# A minibinder against the leucine-responsive regulatory protein

The starting design is a 74-residue minibinder that pairs its second strand with a strand of its target, the leucine-responsive regulatory protein, and lays its second helix across a largely hydrophobic surface alongside. All structures and binding effects described here are computed, not measured, and may be mistaken.

Target sequence: MDRQAVPGLDEFDLKILAILQRDNTTPQREIGEAISLSAPAVQRRIKRMEEGGVISANVAVIDPEKVGRPITVIVEIAVESERVDLLDAAKASFAAAPEVQQCYYVTGEADFVLVVTVASMAEYEALTRRLFFANPNIRRFRTLVAMDRVKAELTVPVG

Starting design: GFFSMKVNVKVSPGGDVKLVIEYDRVETPDDSAKIVRKLLKELRKSKNPKIQFLVEFIEQELDAFLDYNEKEAQ

Folding the sequences together gives this model.
């Protein structure tokens, strides 16, 4: 892409996004009534934002504890080598793991920070063997057990 | 290479327990497993259910650590 995407979002687009982030099942007619647009106008704006990637996904948000995955772990990883091929391999490995909810390549002493959700301590142990011990490019990893999921939302403040 | 295992347990004034398990790659095996086992022996004495929950976590991680270092020694 030659040009960085600048959201050409107007005040109505932002209001639609705010409503959808609170309840993505809100009927377009109800959205229109709240922001003084017709349902077809709301629909066209939503479609444009989906096609343009402003709305990146439409998914249900699940409480992990209620589906039998009560353990959340934060993992901080430092690598031996920052060679691009090795970093790309680690990124791919972490991204493919269903237990890994989030993975960030970060600045600081750690190179990656993972948010991991598992059903049991044995599941986490198996994951460490598969993802961390088995990877020769991992120099250090630190396991921090989340004692409380105070806030684990993906919503973004919008106008 | 081998790993070294470090376990830090902190009990806050409010009774909450915090756990950090850290693995560092090292060139030669060390006595870190012995240190962790001594810590586990003391933690198993605790009546605090949060500590007993974390003991299980440490035990699982110690098993993975020992298994890896044994295979690396081959």
């Amino acid at each position: 892409m030659d040009r960085q995407a600048v959201p050409g979002l107007d005040e109505f687009d932002l209001k639609i996004l705010a409503i959808l982030q609170r309840d993505n099942t809100t009927p377009q007619r109800e959205i229109g009534e709240a922001i003084s647009l017709s349902a077809p106008a709301v629909q066209r704006r939503i479609k444009r934002m989906e096609e343009g990637g402003v709305i990146s996904a439409n998914v249900a948000v699940i409480d992990p504890e209620k589906v039998g995955r009560p353990i959340t772990v934060i993992v901080e990883i430092a690598v031996e080598s920052e060679r691009v091929d090795l970093l790309d391999a680690a990124k791919a490995s972490f991204a493919a793991a269903p237990e890994v909810q989030q993975c960030y390549y970060v600045t600081g002493e750690a190179d990656f920070v993972l948010v991991v959700t598992v059903a049991s301590m044995a599941e986490y142990e198996a994951l460490t063997r598969r993802l961390f011990f088995a990877n020769p490019n991992i120099r250090r990893f630190r396991t921090l057990v989340a004692m409380d999921r105070v806030k684990a939302e993906l919503t973004v403040p919008v106008g | 290479g081998f790993f070294s295992m470090k376990v830090n347990v902190k009990v806050s004034p409010g009774g909450d327990v915090k756990l950090v398990i850290e693995y560092d790659r090292v060139e030669t095996p060390d006595d870190s497993a012995k240190i962790v086992r001594k810590l586990l022996k003391e933690l198993r004495k605790s009546k605090n259910p949060k500590i007993q929950f974390l003991v299980e976590f440490i035990e699982q991680e110690l098993d993975a650590f020992l298994d890896y270092n044994e295979k690396e020694a081959q």

Binder residues Ile21, Tyr23 and Arg25 form backbone hydrogen bonds with target Thr143, Phe141 and Arg139, respectively. The binder's helix covers target Met121, Tyr124, Phe133 and Val145. Residues numbered above 74 always belong to the target. Each round makes replacements in the template, the best binder so far, and only improvements are carried forward.

## Ala64→Trp

Ala64, on the binder's helix, touches target Glu125, Arg129 and Phe133. The tryptophan variant is predicted to be a weaker binder than the template. Its indole lies against Met121, Ala122 and Glu125, while binder Phe53 and Glu56 lose Met121, suggesting that the bulk unseats the helix.

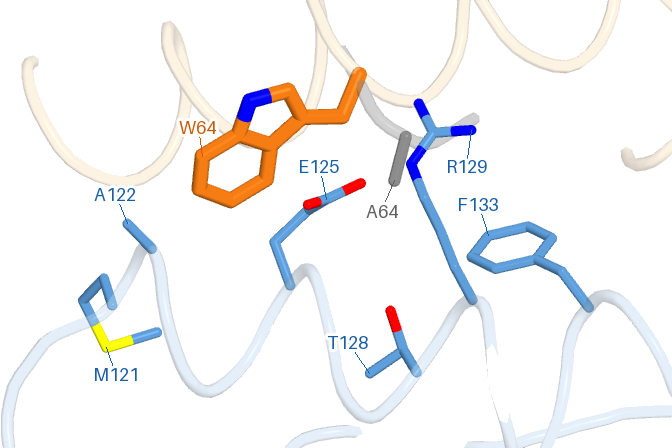
Ala64→Trp, with the old side chain gray, the new one orange, and target residues including Met121, Glu125 and Arg129 blue. In every panel, a dashed line is a polar contact in that particular model; the discussion ignores those that don't recur across predictions.

## Arg25→Pro, Phe53→Trp and Glu61→Asp

Arg25 hydrogen-bonds to the target backbone at Asn135, Ile138 and Arg139; Phe53 touches Met121, and Glu61 touches Tyr124. The prediction is a far worse binder. No reliable pose emerges. Proline lacks both arginine's side-chain donors and a backbone NH, a plausible cause, although the three replacements are not separated.

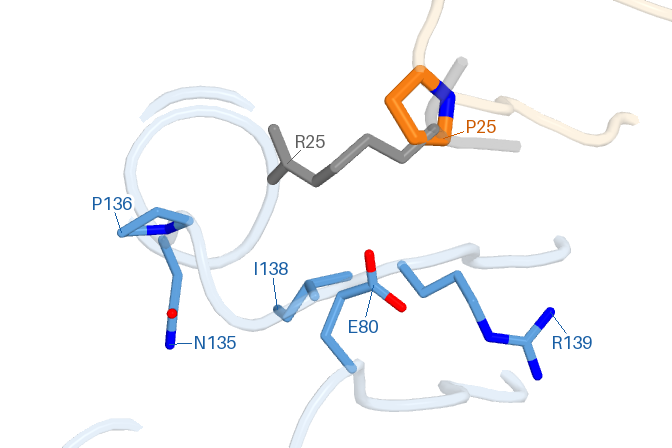
Arg25→Pro beside target Asn135, Pro136, Ile138 and Arg139.

## Gln60→His

Gln60 rests against target Met121 and Glu125. With histidine here, the modelled binder appears to bind more tightly, and it becomes the template. His60 keeps both contacts, reaches Ala122 and hydrogen-bonds to Glu125. The imidazole probably suits this spot by offering both a flat packing surface and a donor for the carboxylate.

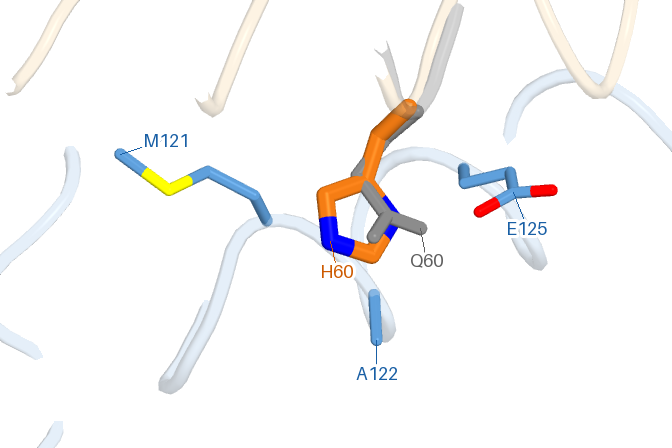
Gln60→His with target Met121, Ala122 and Glu125.

## Val17→Ile, Ile21→Asn and Arg25→Asp

Along the binder's strand, Val17 grazes Met147, Ile21 pairs with Thr143, and Arg25 holds the loop around Asn135. This variant is predicted to bind far less avidly than the template. It cannot be placed with confidence. Aspartate may contribute, since its short, acidic side chain cannot donate hydrogen bonds to the loop's carbonyls.

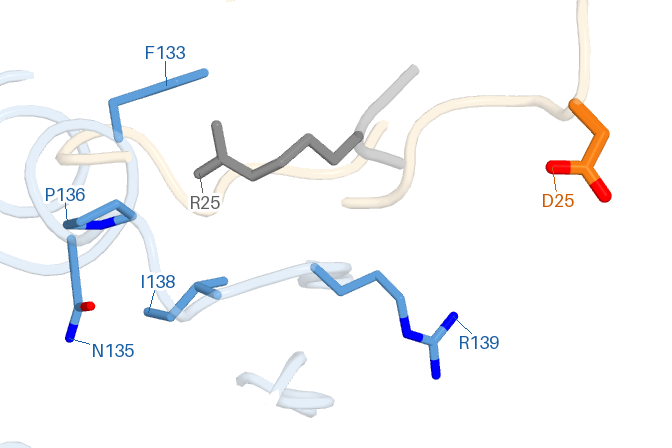
Arg25→Asp, overlaid on the earlier pose, near target Asn135, Ile138 and Arg139.

## Tyr23→Asn and Tyr68→His

Both binder tyrosines touch target Phe133, from strand and helix respectively, and Tyr23 also meets Phe141. Predicted affinity increases, and both replacements are kept. The smaller residues preserve those contacts, while binder Phe57 shifts from target Thr143 to target Ile71. The contacts do not clearly explain the gain.

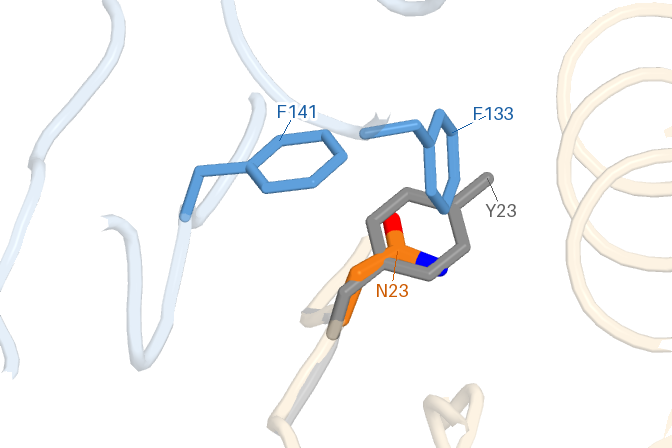
Tyr23→Asn beside target Phe133 and Phe141.

## Ile21→Tyr and Asn23→Tyr

Ile21 and Asn23 pair through their backbones with target Thr143 and Phe141. Computed binding by the double tyrosine variant falls far behind that of the template. Both hydrogen bonds survive, and Tyr21 adds packing against Thr143. Two large rings on the same face of the strand may crowd each other, though the contacts reveal no defect.

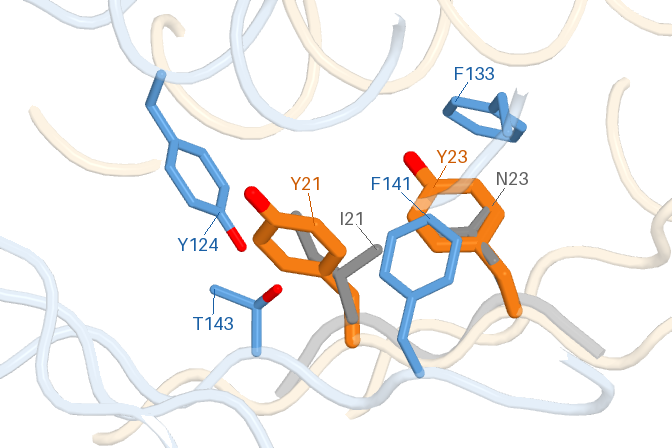
Ile21→Tyr and Asn23→Tyr among target Tyr124, Phe133, Phe141 and Thr143.

## Asn23→Phe

Asn23 lies against target Phe133 and Phe141. The phenylalanine variant is about equal to the template in predicted binding, so asparagine stays. The contacts are unchanged. A ring thus seems tolerable here, which casts suspicion on Tyr21 in the preceding round.

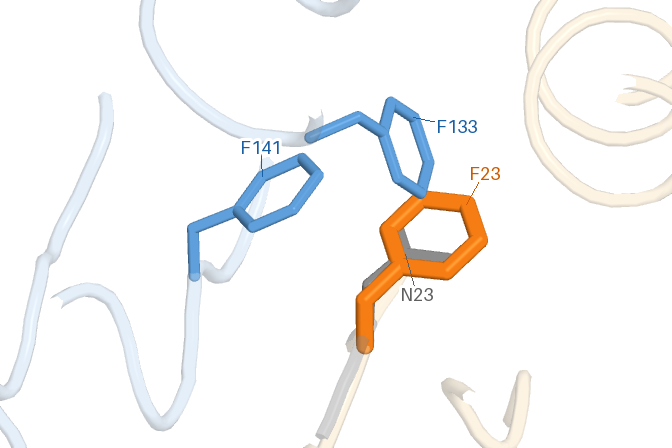
Asn23→Phe with target Phe133 and Phe141.

## Ile21→Gly, Asn23→Met and Glu56→Phe

Ile21 and Asn23 pair with the target strand, while Glu56 touches Met121 from the helix. The computed result is a worse binder. The pairing persists and Phe56 still meets Met121, but binder Glu61 trades Tyr124 for a hydrogen bond to Thr143. Flexible glycine may weaken the strand, although its effect is not isolated.

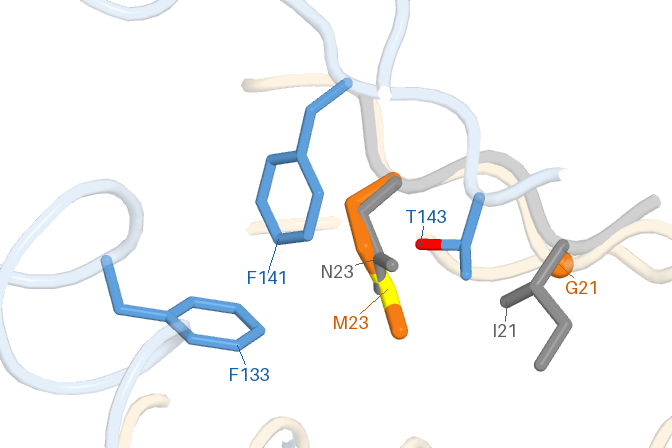
Ile21→Gly and Asn23→Met near target Phe133, Phe141 and Thr143.

## Phe3→Ile

Phe3, on the binder's first strand, contacts target Phe133 and Phe141. With isoleucine, the binder is predicted to hold the target less tightly. Ile3 retains only Phe133, and new hydrogen bonds from binder Arg25 apparently do not compensate. The longer aromatic side chain probably spans the two target rings better.

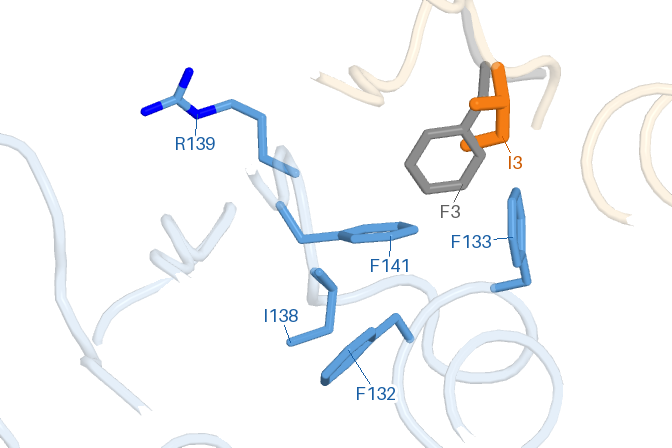
Phe3→Ile near target Phe132, Phe133 and Phe141.

## Val17→Ala, Asp24→Glu and Glu61→Gln

Val17 skims target Met147, Asp24 rests on Arg140, and Glu61 meets Tyr124. The variant is expected to bind more avidly than the template, and all three replacements are adopted. Ala17 and Gln61 keep similar contacts, while Glu24 gains a salt bridge to Arg139 and binder Glu22 loses one to Arg140. Glutamate's extra reach may help, as may removing a charge beside Tyr124.

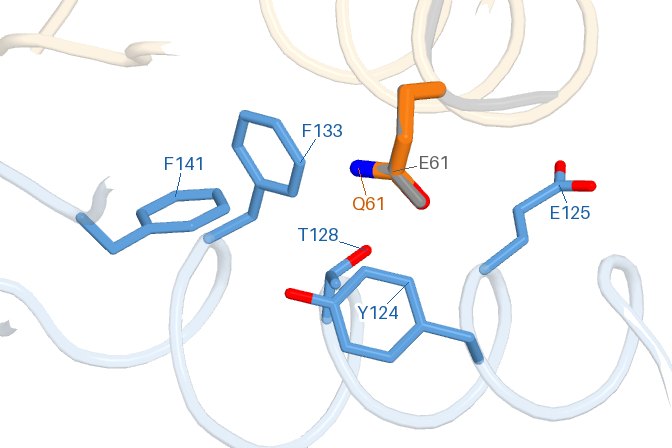
Glu61→Gln near target Tyr124, Glu125 and Thr128.

## Glu22→Ile and Glu56→Lys

Glu22 lies against target Arg140 and forms a salt bridge with Arg142; Glu56 touches Met121. Predicted affinity is roughly maintained, and the template stands. Both new residues preserve the packing, although the salt bridge disappears. Charge may matter little at these positions, unless the two effects cancel.

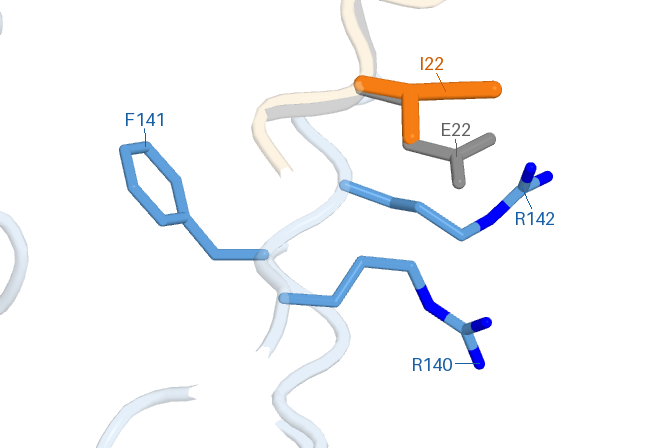
Glu22→Ile beside target Arg140, Phe141 and Arg142.

## Val20→Ala and Leu54→Ile

Val20 only brushes the target strand from Arg142 to Leu144, whereas Leu54 sits against Val145. Modelled binding resembles that of the template, so neither replacement is kept. Ala20 remains peripheral and Ile54 makes no lasting target contact, suggesting that neither position contributes much.

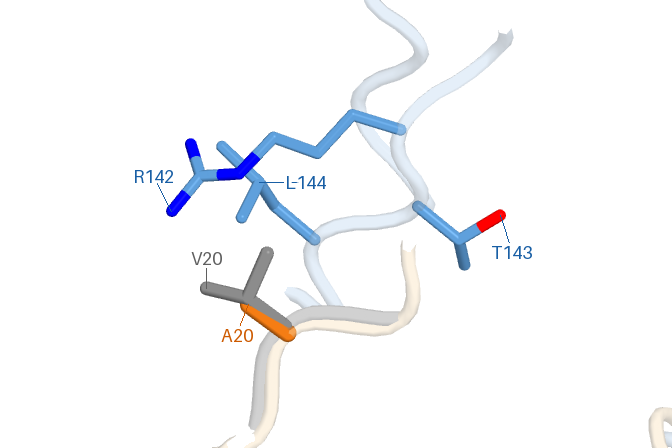
Val20→Ala alongside target Arg142, Thr143 and Leu144.

## Phe3→Met, Arg25→Glu and Ala64→Trp

Phe3 spans target Phe133 and Phe141, Arg25 grips the loop, and Ala64 meets Arg129 and Phe133. This variant is predicted to be a much weaker binder than the template. No dependable pose is found. Trp64 is already unfavorable alone in the first round, and losing the aromatic ring and arginine's donors plausibly adds to the cost.

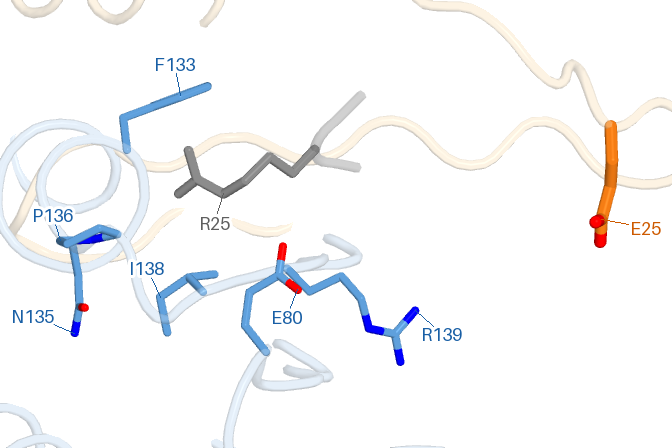
Arg25→Glu, overlaid on the earlier pose, near target Glu80, Asn135, Ile138 and Arg139.

## Leu19→Ile

Leu19 makes glancing contact with the target strand from Thr143 to Val145. The prediction is essentially no change in binding, and leucine remains. Ile19 settles against Val145 and binder Val20 against Arg142, but this extra packing seems to count for little.

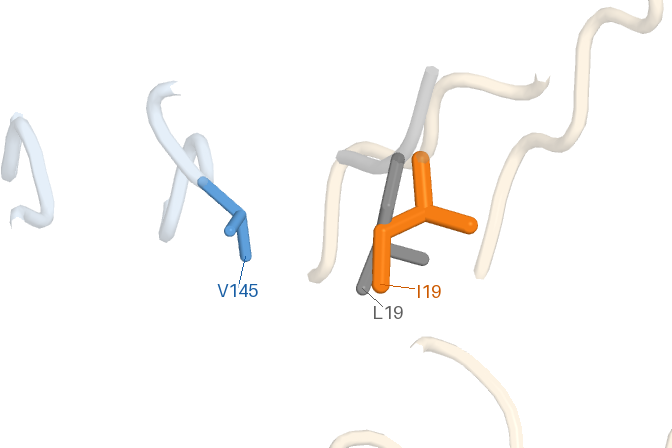
Leu19→Ile beside target Val145.

## Phe57→Ile and Ala64→Leu

Phe57 reaches target Val73, Met121, Tyr124, Thr143 and Val145, while Ala64 faces Arg129 and Phe133. With both replacements, the modelled binder appears to bind far less tightly. Ile57 keeps only Met121 and Val145. Leu64 adds Glu125, but binder Asn23, Phe53 and Leu54 all lose packing. A short, β-branched residue at 57 and added bulk at 64 may together seat the helix poorly.

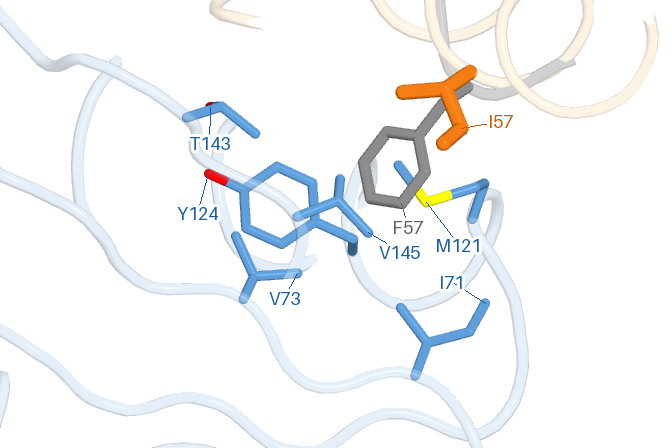
Phe57→Ile among target Val73, Met121, Tyr124, Thr143 and Val145.

## Glu56→Leu

Glu56 leans on target Met121. The leucine variant is expected to bind about as well as the template and is not retained. Leu56 makes the same contact, suggesting little preference between an acidic and a hydrophobic side chain here.

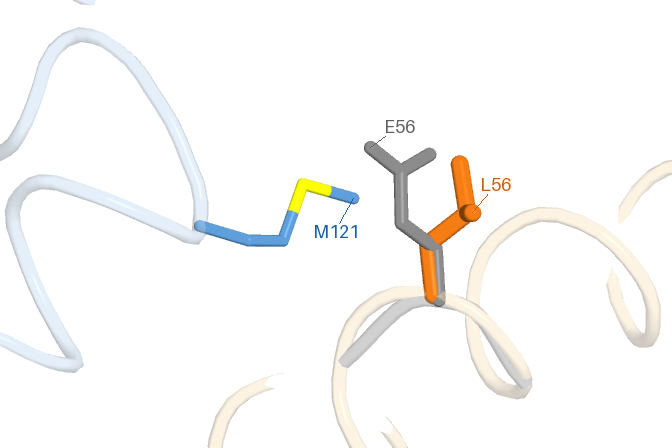
Glu56→Leu next to target Met121.

## Phe53→Trp and Phe57→Met

Phe53 touches target Met121 and Val145, and Phe57, a helical turn away, covers the patch around Tyr124. Computed affinity increases relative to the template, and both replacements are kept. Trp53 extends to Met147, while Met57 retains Met121, Tyr124 and Val145 but gives up target Val73 and Thr143. The broad indole and flexible methionine may fit this hydrophobic surface better together; neither can be credited alone.

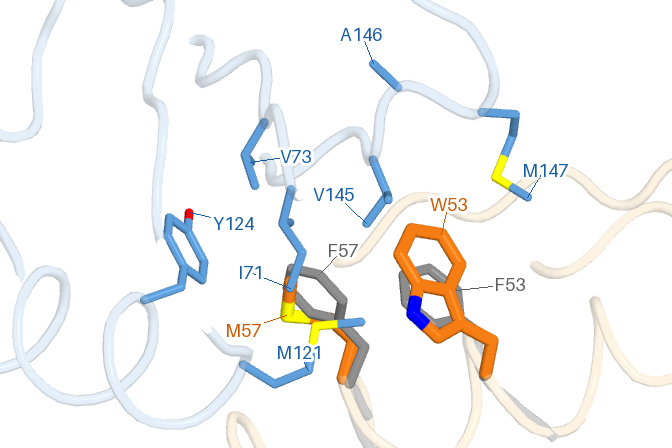
Phe53→Trp and Phe57→Met with target Met121, Tyr124, Val145 and Met147.

## The resulting design and the target's preferences

The best design overall carries Val17→Ala, Tyr23→Asn, Asp24→Glu, Phe53→Trp, Phe57→Met, Gln60→His, Glu61→Gln and Tyr68→His. It is predicted to bind far better than the starting design, through a confidently modelled interface.

Final design: GFFSMKVNVKVSPGGDAKLVIENERVETPDDSAKIVRKLLKELRKSKNPKIQWLVEMIEHQLDAFLDHNEKEAQ

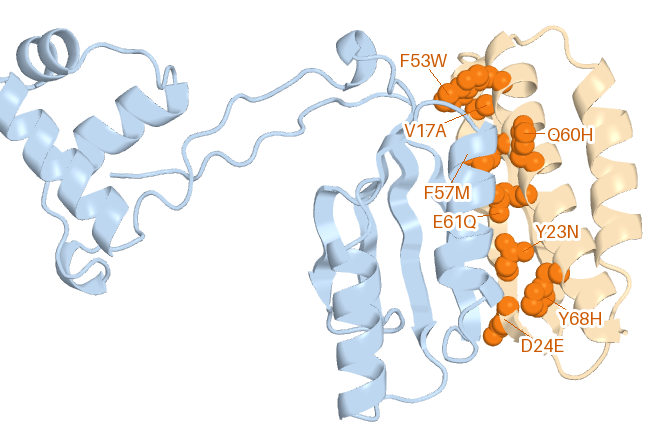
The final complex, with the target pale blue, the binder pale orange, and side chains that differ from the start as orange spheres.

The predictions favor a binder strand paired with the target through positions 21, 23 and 25, with isoleucine at 21 and arginine at 25 donating hydrogen bonds to the target loop. Position 23 accepts asparagine or phenylalanine, while position 3 does best with a ring spanning target Phe133 and Phe141. On the helix, they favor histidine at 60 facing Glu125, a small residue at 64, and the hydrophobic pair Trp53 and Met57 over Met121 and Val145. Glu24, Gln61 and His68 are supported only in combination with other replacements, and positions 19, 20, 22, 54 and 56 appear tolerant.

The predictions disfavor isoleucine at 3 and bulk at 64. Every variant that replaces Ile21 or Arg25, or places isoleucine at 57, also has weaker predicted binding, so these changes are best avoided, although each is seen only alongside others.